# Side-chain swaps in a nanobody against a Streptomyces monooxygenase

The target is an antibiotic biosynthesis monooxygenase from Streptomyces sp. MNU77, or possibly one domain of it. The site combines a stretch of beta sheet with the neighboring helices and offers both hydrophobic and charged side chains.

Target sequence: MIIVAGTLTFPPERRDDFHAGFAPMRAATLAEPGCLEYAAYSDLESPGTFFVYERWADGSALAAHEASSHMKDFRATVRDLGVTAVLTRRFSCAPESTD

Starting nanobody (VHH): QVQLVESGGGLVQAGGSLRLSCAASGIDISLAIMAWYRQDPGKQRALVARIYTDGSTEYDDSVKGRFTISRDNAKNTVHLQMNSLKPEDTAVYYCNAIFSLFALEYWGQGTQVTVSS

Here is the predicted structure of the unmutated complex.
């Protein structure tokens, strides 16, 4: 199981554009085989910062996601936002507990 | 502001050595695949060396055994140690970063390496 988590910072006036682009990206990504979670959250103290959380069954699922057409389209959208910072973490995790 | 800034290029005699540095800001290189590319005039950029997040490395066959890519996560820098330099190593060298988050990719502005015979 792989977790990708990080923050993405851009000019705060662009946050509605991020939200508009992320909604269809999320819908397409959640339909991918091996996508377990895919979400973004606003930072309470930094209006131009979003926390993004992804959970993938394995590395093959994540690799297929990174090569997808919706990833290519969304990456172009993100670059257009004027990103000023990216901080990310990737984790290999033990299998999920079902409690 | 996200930036990758290369340094350490210059003019060197064949058989000599250079150490390229890539200083990163606005990103955490420990979570990126870091690489050095080269570009000859009129050509596409070509991979020279890559270091993955787990520390494993990949080299173009022409530089294997002569060049070493390394990363200092605490200083947020990537290096290319270039030994036994040849005139054919002359190119502009670029630092590259790719992140898992949206597969974001960043490039430095490049540093010139010139190897004289």
């Amino acid at each position: 199981m792989i977790i990708v988590a990080g923050t993405l910072t851009f000019p705060p006036e662009r946050r509605d554009d991020f939200h508009a682009g992320f909604a269809p990206m999320r819908a397409a990504t959640l339909a991918e085989p091996g996508c377990l979670e895919y979400a973004a959250y606003s930072d309470l103290e930094s209006p131009g910062t979003f926390f993004v959380y992804e959970r993938w069954a394995d590395g093959s699922a994540l690799a297929a996601h990174e090569a997808s057409s919706h990833m290519k389209d969304f990456r172009a959208t993100v670059r257009d936002l004027g990103v000023t910072a990216v901080l990310t973490r990737r984790f290999s995790c033990a299998p999920e507990s079902t409690d | 502001q996200v930036q990758l800034v290369e340094s350490g290029g210059g003019l060197v005699q064949a058989g000599g050595s250079l150490r390229l540095s890539c200083a990163a800001s606005g990103i955490d290189i420990s979570l990126a695949i870091m690489a050095w590319y080269r570009q000859d005039p009129g050509k596409q950029r070509a991979l020279v060396a890559r270091i993955y997040t787990d520390g494993s490395t990949e080299y173009d066959d022409s530089v294997k055994g002569r060049f070493t890519i390394s990363r200092d996560n605490a200083k947020n820098t990537v290096h290319l140690q270039m030994n036994s330099l040849k005139p054919e190593d002359t190119a502009v060298y670029y630092c590259n970063a790719i992140f898992s988050l949206f597969a974001l990719e960043y490039w430095g502005q490049g540093t010139q390496v010139t190897v004289s015979s």

Numbering is sequential along each chain and follows no antibody scheme. All structures are computed, and changes in binding are judged by a prediction model's score for the interface rather than by experiment. Every swap is in the binder and is made on the running best, initially the starting nanobody.

## Design 1: p.Phe102Asp

The binder's Phe102, in CDR3, sits against target Leu8, Phe22, Val52, Phe74 and Val78, and its backbone hydrogen-bonds to target Arg75. With aspartate there, the design is a poorer predicted binder and is dropped. It has no reliable pose, probably because a small, charged side chain cannot replace a ring in such greasy surroundings.

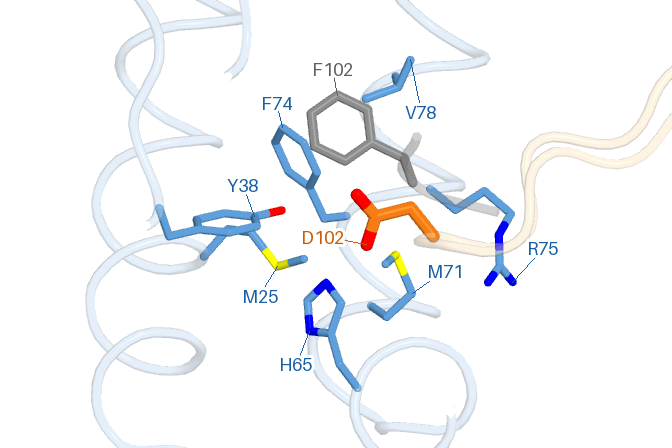
The p.Phe102Asp swap overlaid on the earlier pose near target Phe74, Arg75 and Val78, with the old side chain gray, the new one orange and target residues blue. These views use one predicted model apiece and draw its polar contacts as dashes; the description keeps to bonds found in a majority of the models.

## Design 2: p.Ser100Trp

Ser100, also in CDR3, rests on target Val4. The tryptophan version is inferior by the score, so serine stays. The model cannot place this binder with confidence; a broad, rigid indole may not fit here.

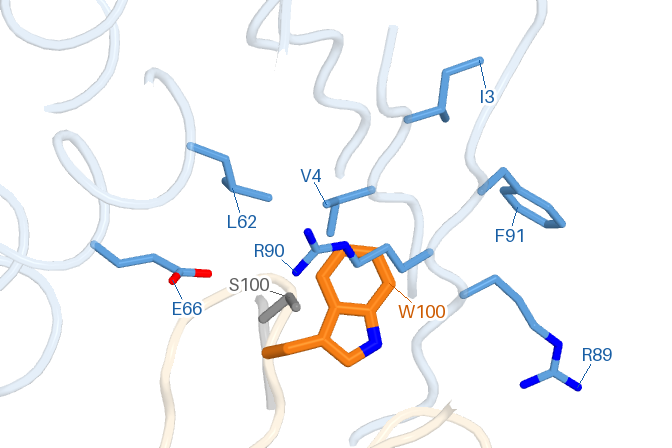
The p.Ser100Trp swap overlaid on the earlier pose near target Val4, Leu62, Glu66 and Arg90.

## Design 3: p.Leu31Asn + p.Ser100Pro

Leu31 in CDR1 lies against target Thr88 and Arg89, while Ser100 touches target Val4. The pair scores about level with the running best and is not kept.

Asn31 retains both neighbors and hydrogen-bonds to the target's Thr88 backbone. Pro100 reaches target Val4, Thr88 and Arg90, and binder Leu101 picks up target Gly6. The extra contacts bring no clear predicted gain.

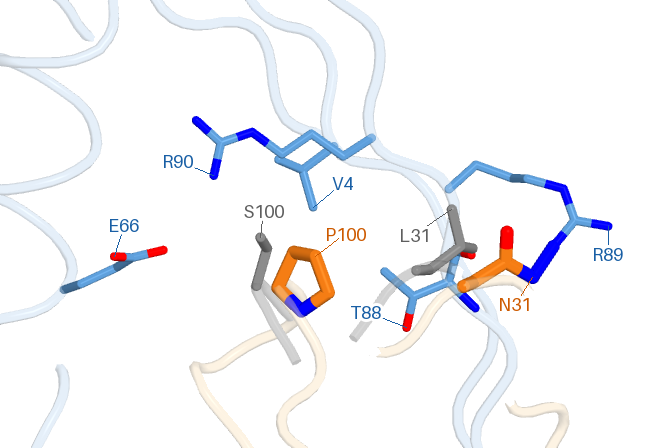
The p.Leu31Asn + p.Ser100Pro swaps with target Val4, Thr88, Arg89 and Arg90.

## Design 4: p.Leu101Tyr + p.Phe102Gly

Leu101 in CDR3 contacts target Val52 and Thr88, next to Phe102 in its hydrophobic cluster. Changing both gives a poorer predicted binder, which is discarded. No dependable pose emerges. Glycine removes the ring and loosens the loop, while tyrosine adds bulk and a hydroxyl, so either could be responsible.

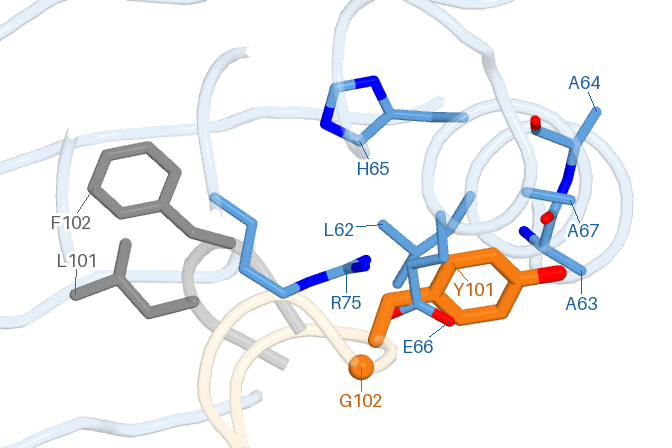
The p.Leu101Tyr + p.Phe102Gly swaps overlaid on the earlier pose near target Leu62, His65, Glu66 and Arg75.

## Design 5: p.Leu101Asp

This time Leu101, against target Val52 and Thr88, changes alone. By the score the result is inferior, and the starting nanobody remains the running best. The pose is uncertain, plausibly because burying a carboxylate against the sheet costs hydration and gives up nonpolar contact.

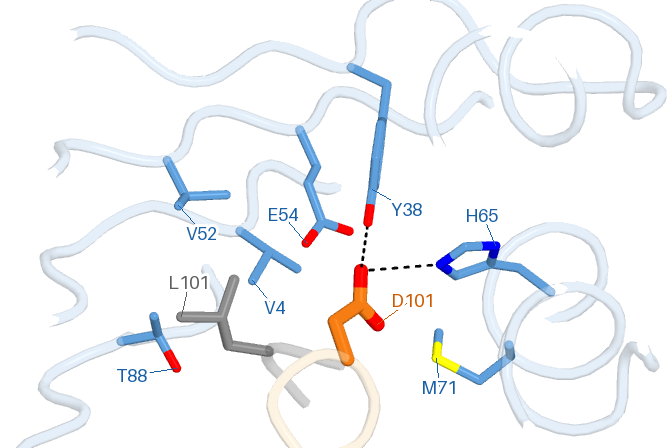
The p.Leu101Asp swap with target Val4, Val52, Glu54 and Thr88.

## Design 6: p.Asp28Phe + p.Ala103Ser

Asp28 in CDR1 only grazes target Val86 and Leu87, and Ala103 in CDR3 makes a backbone hydrogen bond to target Arg75. Predicted binding is essentially unchanged, and neither swap is carried forward. Phe28 settles on target Leu87, while Ser103 preserves the backbone bond, which needs no particular side chain.

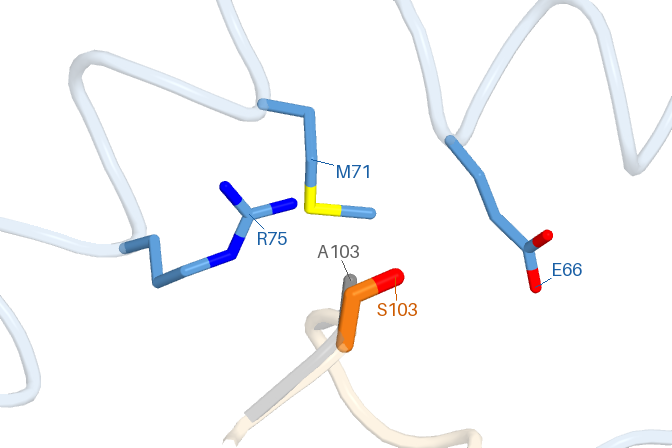
The p.Ala103Ser swap with target Glu66, Met71 and Arg75.

## Design 7: p.Phe99Asn + p.Ser100Arg

Phe99 in CDR3 just brushes target Thr88, and Ser100 sits on target Val4. This design is a far better predicted binder and becomes the running best.

Asn99 hydrogen-bonds to target Thr88. Arg100 lies along target Val4, Leu62 and Glu66 and forms salt bridges with target Glu54 and Glu66. Arginine seems well suited here, with a flexible nonpolar stem and a positive tip that reaches the acids, though these swaps come together and share the credit.

The pose also shifts. Binder Leu31 gains target Arg90, and binder Ile33 gains target Glu66. Phe102 leaves target Phe22 and Phe74 and loses its bond to Arg75, while binder Arg50 comes close to that like-charged arginine.

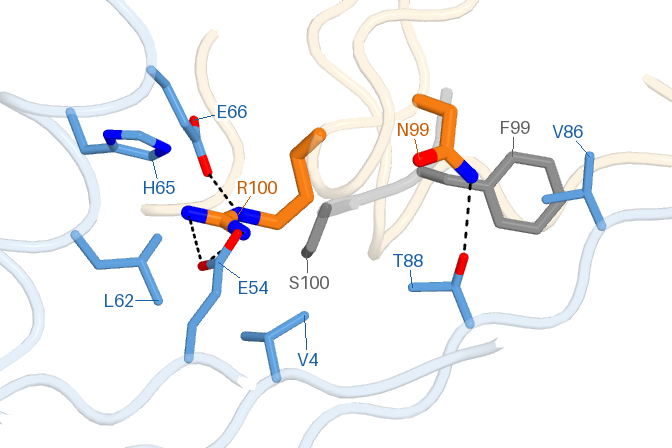
The p.Phe99Asn + p.Ser100Arg swaps with target Val4, Glu54, Leu62, Glu66 and Thr88.

## Design 8: p.Leu31Arg + p.Thr53Val

Leu31 now contacts target Thr88 and Arg90. Thr53 in CDR2 sits against target Glu66, hydrogen-bonding through both backbone and side chain. The variant is markedly inferior by the score and is set aside.

It cannot be placed reliably. Arginine could repel target Arg90, and valine lacks threonine's hydroxyl, but the two effects cannot be separated.

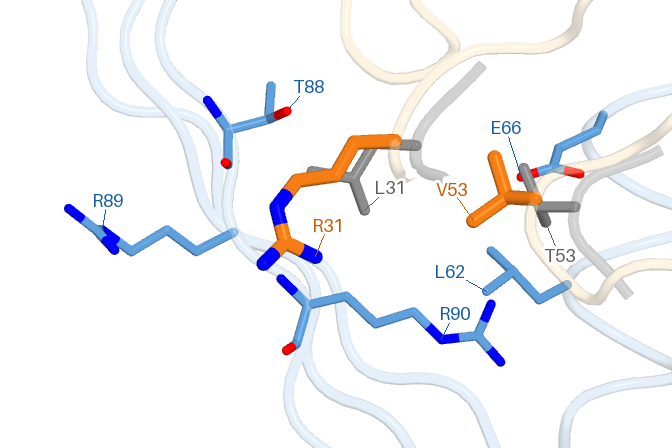
The p.Leu31Arg + p.Thr53Val swaps with target Glu66, Thr88 and Arg90.

## Design 9: p.Ala103Ser

In the shifted pose, Ala103 nestles against target Phe74 and Arg75. Serine makes a poorer predicted binder, so alanine stays.

Ser103 keeps both contacts and adds a hydrogen bond to the target's Met71 backbone, which may not repay the cost of shielding a hydroxyl from water. The same swap seemed harmless in design 6, but that involved another pose and a second swap.

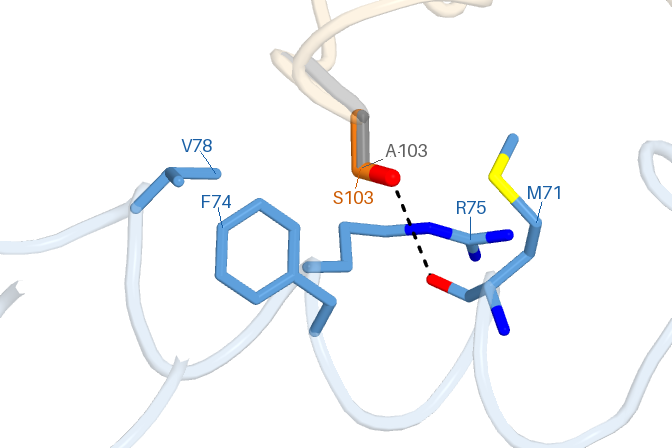
The p.Ala103Ser swap with target Met71, Phe74, Arg75 and Val78.

## Design 10: p.Leu31Asp

Leu31, against target Thr88 and Arg90, now changes alone. The score rates this design far inferior, and it is dropped.

Asp31 touches only Thr88, with no salt bridge to Arg90, and binder Arg100 ends up near Arg90's positive charge. Leucine probably works by covering the arginine's nonpolar stem. Neutral asparagine was tolerated in design 3, though in the earlier pose and alongside another swap.

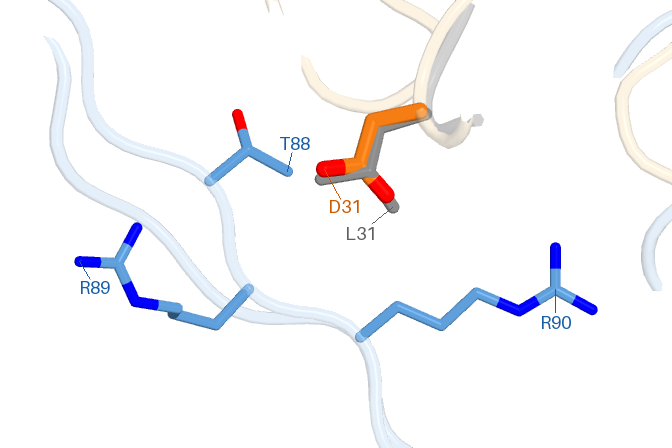
The p.Leu31Asp swap with target Thr88, Arg89 and Arg90.

## Design 11: p.Ile98Trp + p.Arg100His

Ile98 in CDR3 leans on target Arg75. Arg100 contacts target Val4 and Leu62 and pairs with target Glu54 and Glu66. The result is a much poorer predicted binder and is not kept.

Trp98 spreads over target Met71, Lys72 and Arg75. His100 touches target Val4 and Glu66 but makes no salt bridges. Binder Thr53 loses its backbone bond to Glu66 and gains a hydrogen bond to target Arg90, while binder Glu105 pairs with target Arg75. Losing the Arg100 salt bridges is a likely cause, although tryptophan may contribute.

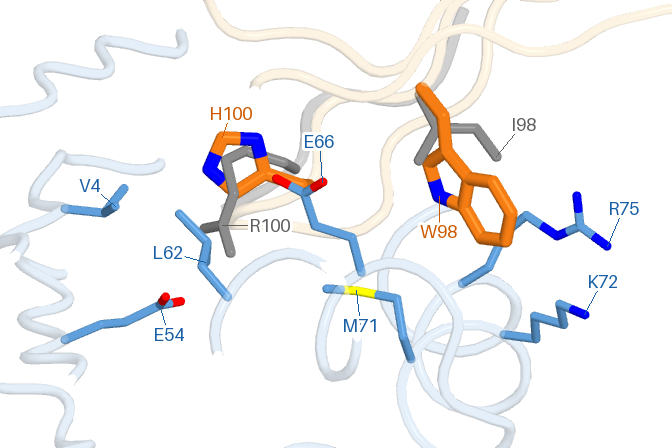
The p.Ile98Trp + p.Arg100His swaps with target Glu54, Glu66, Met71, Lys72 and Arg75.

## Design 12: p.Asp54Leu

The binder's Asp54, in CDR2, touches target Ala63. Leucine is superior by the score and joins Asn99 and Arg100 in the running best.

Leu54 lies on target Gly59 and Leu62, a contact that Arg100 now gives up. Binder Thr53 and the backbone of binder Ser30 both gain hydrogen bonds to target Arg90. A hydrophobic side chain probably suits this helix surface better, and removing a negative charge in the vicinity of target Glu66 may also help.

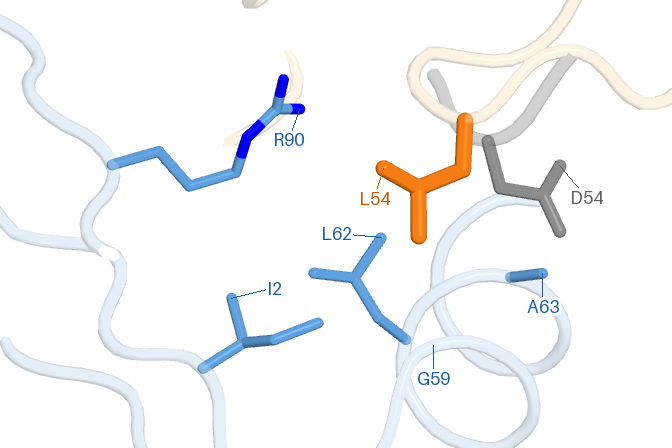
The p.Asp54Leu swap with target Gly59, Leu62, Ala63 and Arg90.

## Design 13: p.Tyr106Lys

Tyr106, at the end of CDR3, makes only glancing contact with target Val86. Lysine gives a far poorer predicted binder with no trustworthy pose, so tyrosine stays. So light a contact does not explain the loss; the ring may help support the loop.

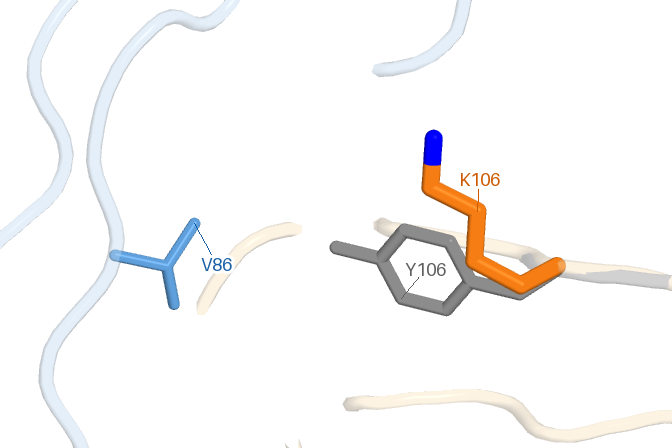
The p.Tyr106Lys swap overlaid on the earlier pose beside target Val86.

## Design 14: p.Ala103Ile

Ala103 sits against target Phe74 and Arg75. With isoleucine, the design is greatly inferior by the score and is discarded.

Ile103 contacts target Met71 and Arg75 but not Phe74. Binder Glu105 now touches Arg75, and Arg100 loses its packing against target Glu66. The branched side chain may push the loop out of place. Together with design 9, this suggests a spot for something both small and nonpolar.

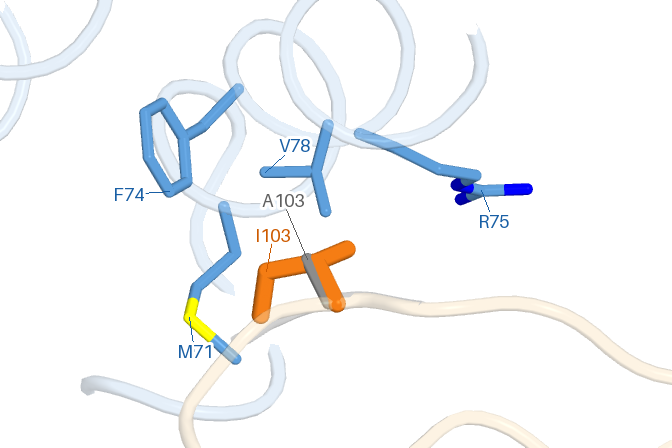
The p.Ala103Ile swap with target Met71, Phe74, Arg75 and Val78.

## Design 15: p.Ile98Glu + p.Phe102Tyr

Ile98 contacts target Arg75, while Phe102 now lies on target Gly6, Thr7, Leu8, Val52 and Val86. This pair is a much poorer predicted binder, and the running best stands.

The pose is too uncertain to show whether Glu98 pairs with Arg75. Burying tyrosine's hydroxyl could be costly, as could losing isoleucine's nonpolar contact.

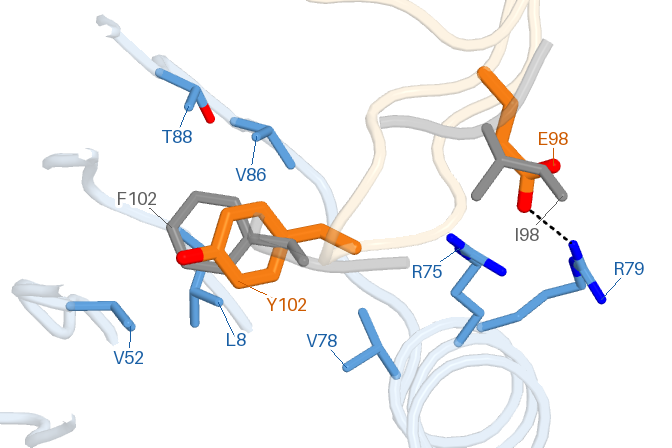
The p.Ile98Glu + p.Phe102Tyr swaps with target Leu8, Val52, Arg75 and Val86.

## Design 16: p.Asn99Phe

Asn99 hydrogen-bonds to target Thr88, and this swap restores the original phenylalanine. By the score it is far inferior, so asparagine is retained.

No convincing pose remains, even with Arg100 present. Asn99 therefore matters in its own right here, probably through its hydrogen bond or its smaller size.

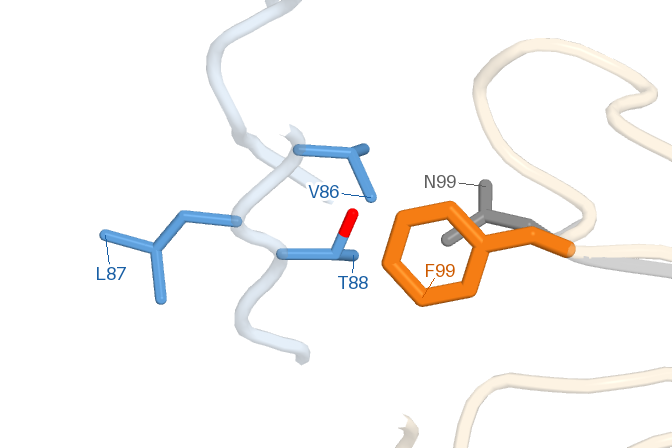
The p.Asn99Phe swap with target Val86, Leu87 and Thr88.

## What the predictions favor

The overall best is design 12, carrying p.Asp54Leu + p.Phe99Asn + p.Ser100Arg. It is a far better predicted binder than the start, with a confidently modelled interface.

Final sequence: QVQLVESGGGLVQAGGSLRLSCAASGIDISLAIMAWYRQDPGKQRALVARIYTLGSTEYDDSVKGRFTISRDNAKNTVHLQMNSLKPEDTAVYYCNAINRLFALEYWGQGTQVTVSS

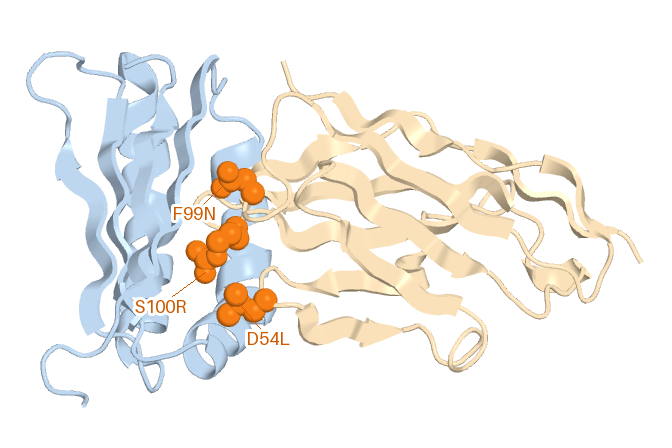
The whole final complex, with the target pale blue, the binder pale orange and side chains that differ from the start as orange spheres.

CDR3 carries most of the modelled interface. The predictions favor a compact hydrogen-bonding side chain at binder position 99 for target Thr88, and arginine at 100 for target Glu54 and Glu66. Hydrophobic Leu101 and Phe102 cover the sheet around target Gly6 and Val52, little Ala103 fits against target Phe74, and Leu104 meets target Val78 and Val83.

Around that core, they favor leucine at binder position 31 for target Thr88 and Arg90, and at 54 for target Gly59 and Leu62. Binder Thr53, which hydrogen-bonds to target Glu66 and Arg90, and Ile98, which rests on target Arg75, are worth keeping, though neither is tested alone.

The predictions argue against aspartate at binder positions 31, 101 and 102, phenylalanine at 99, tryptophan at 100, added polarity or bulk at 103, and lysine in place of Tyr106.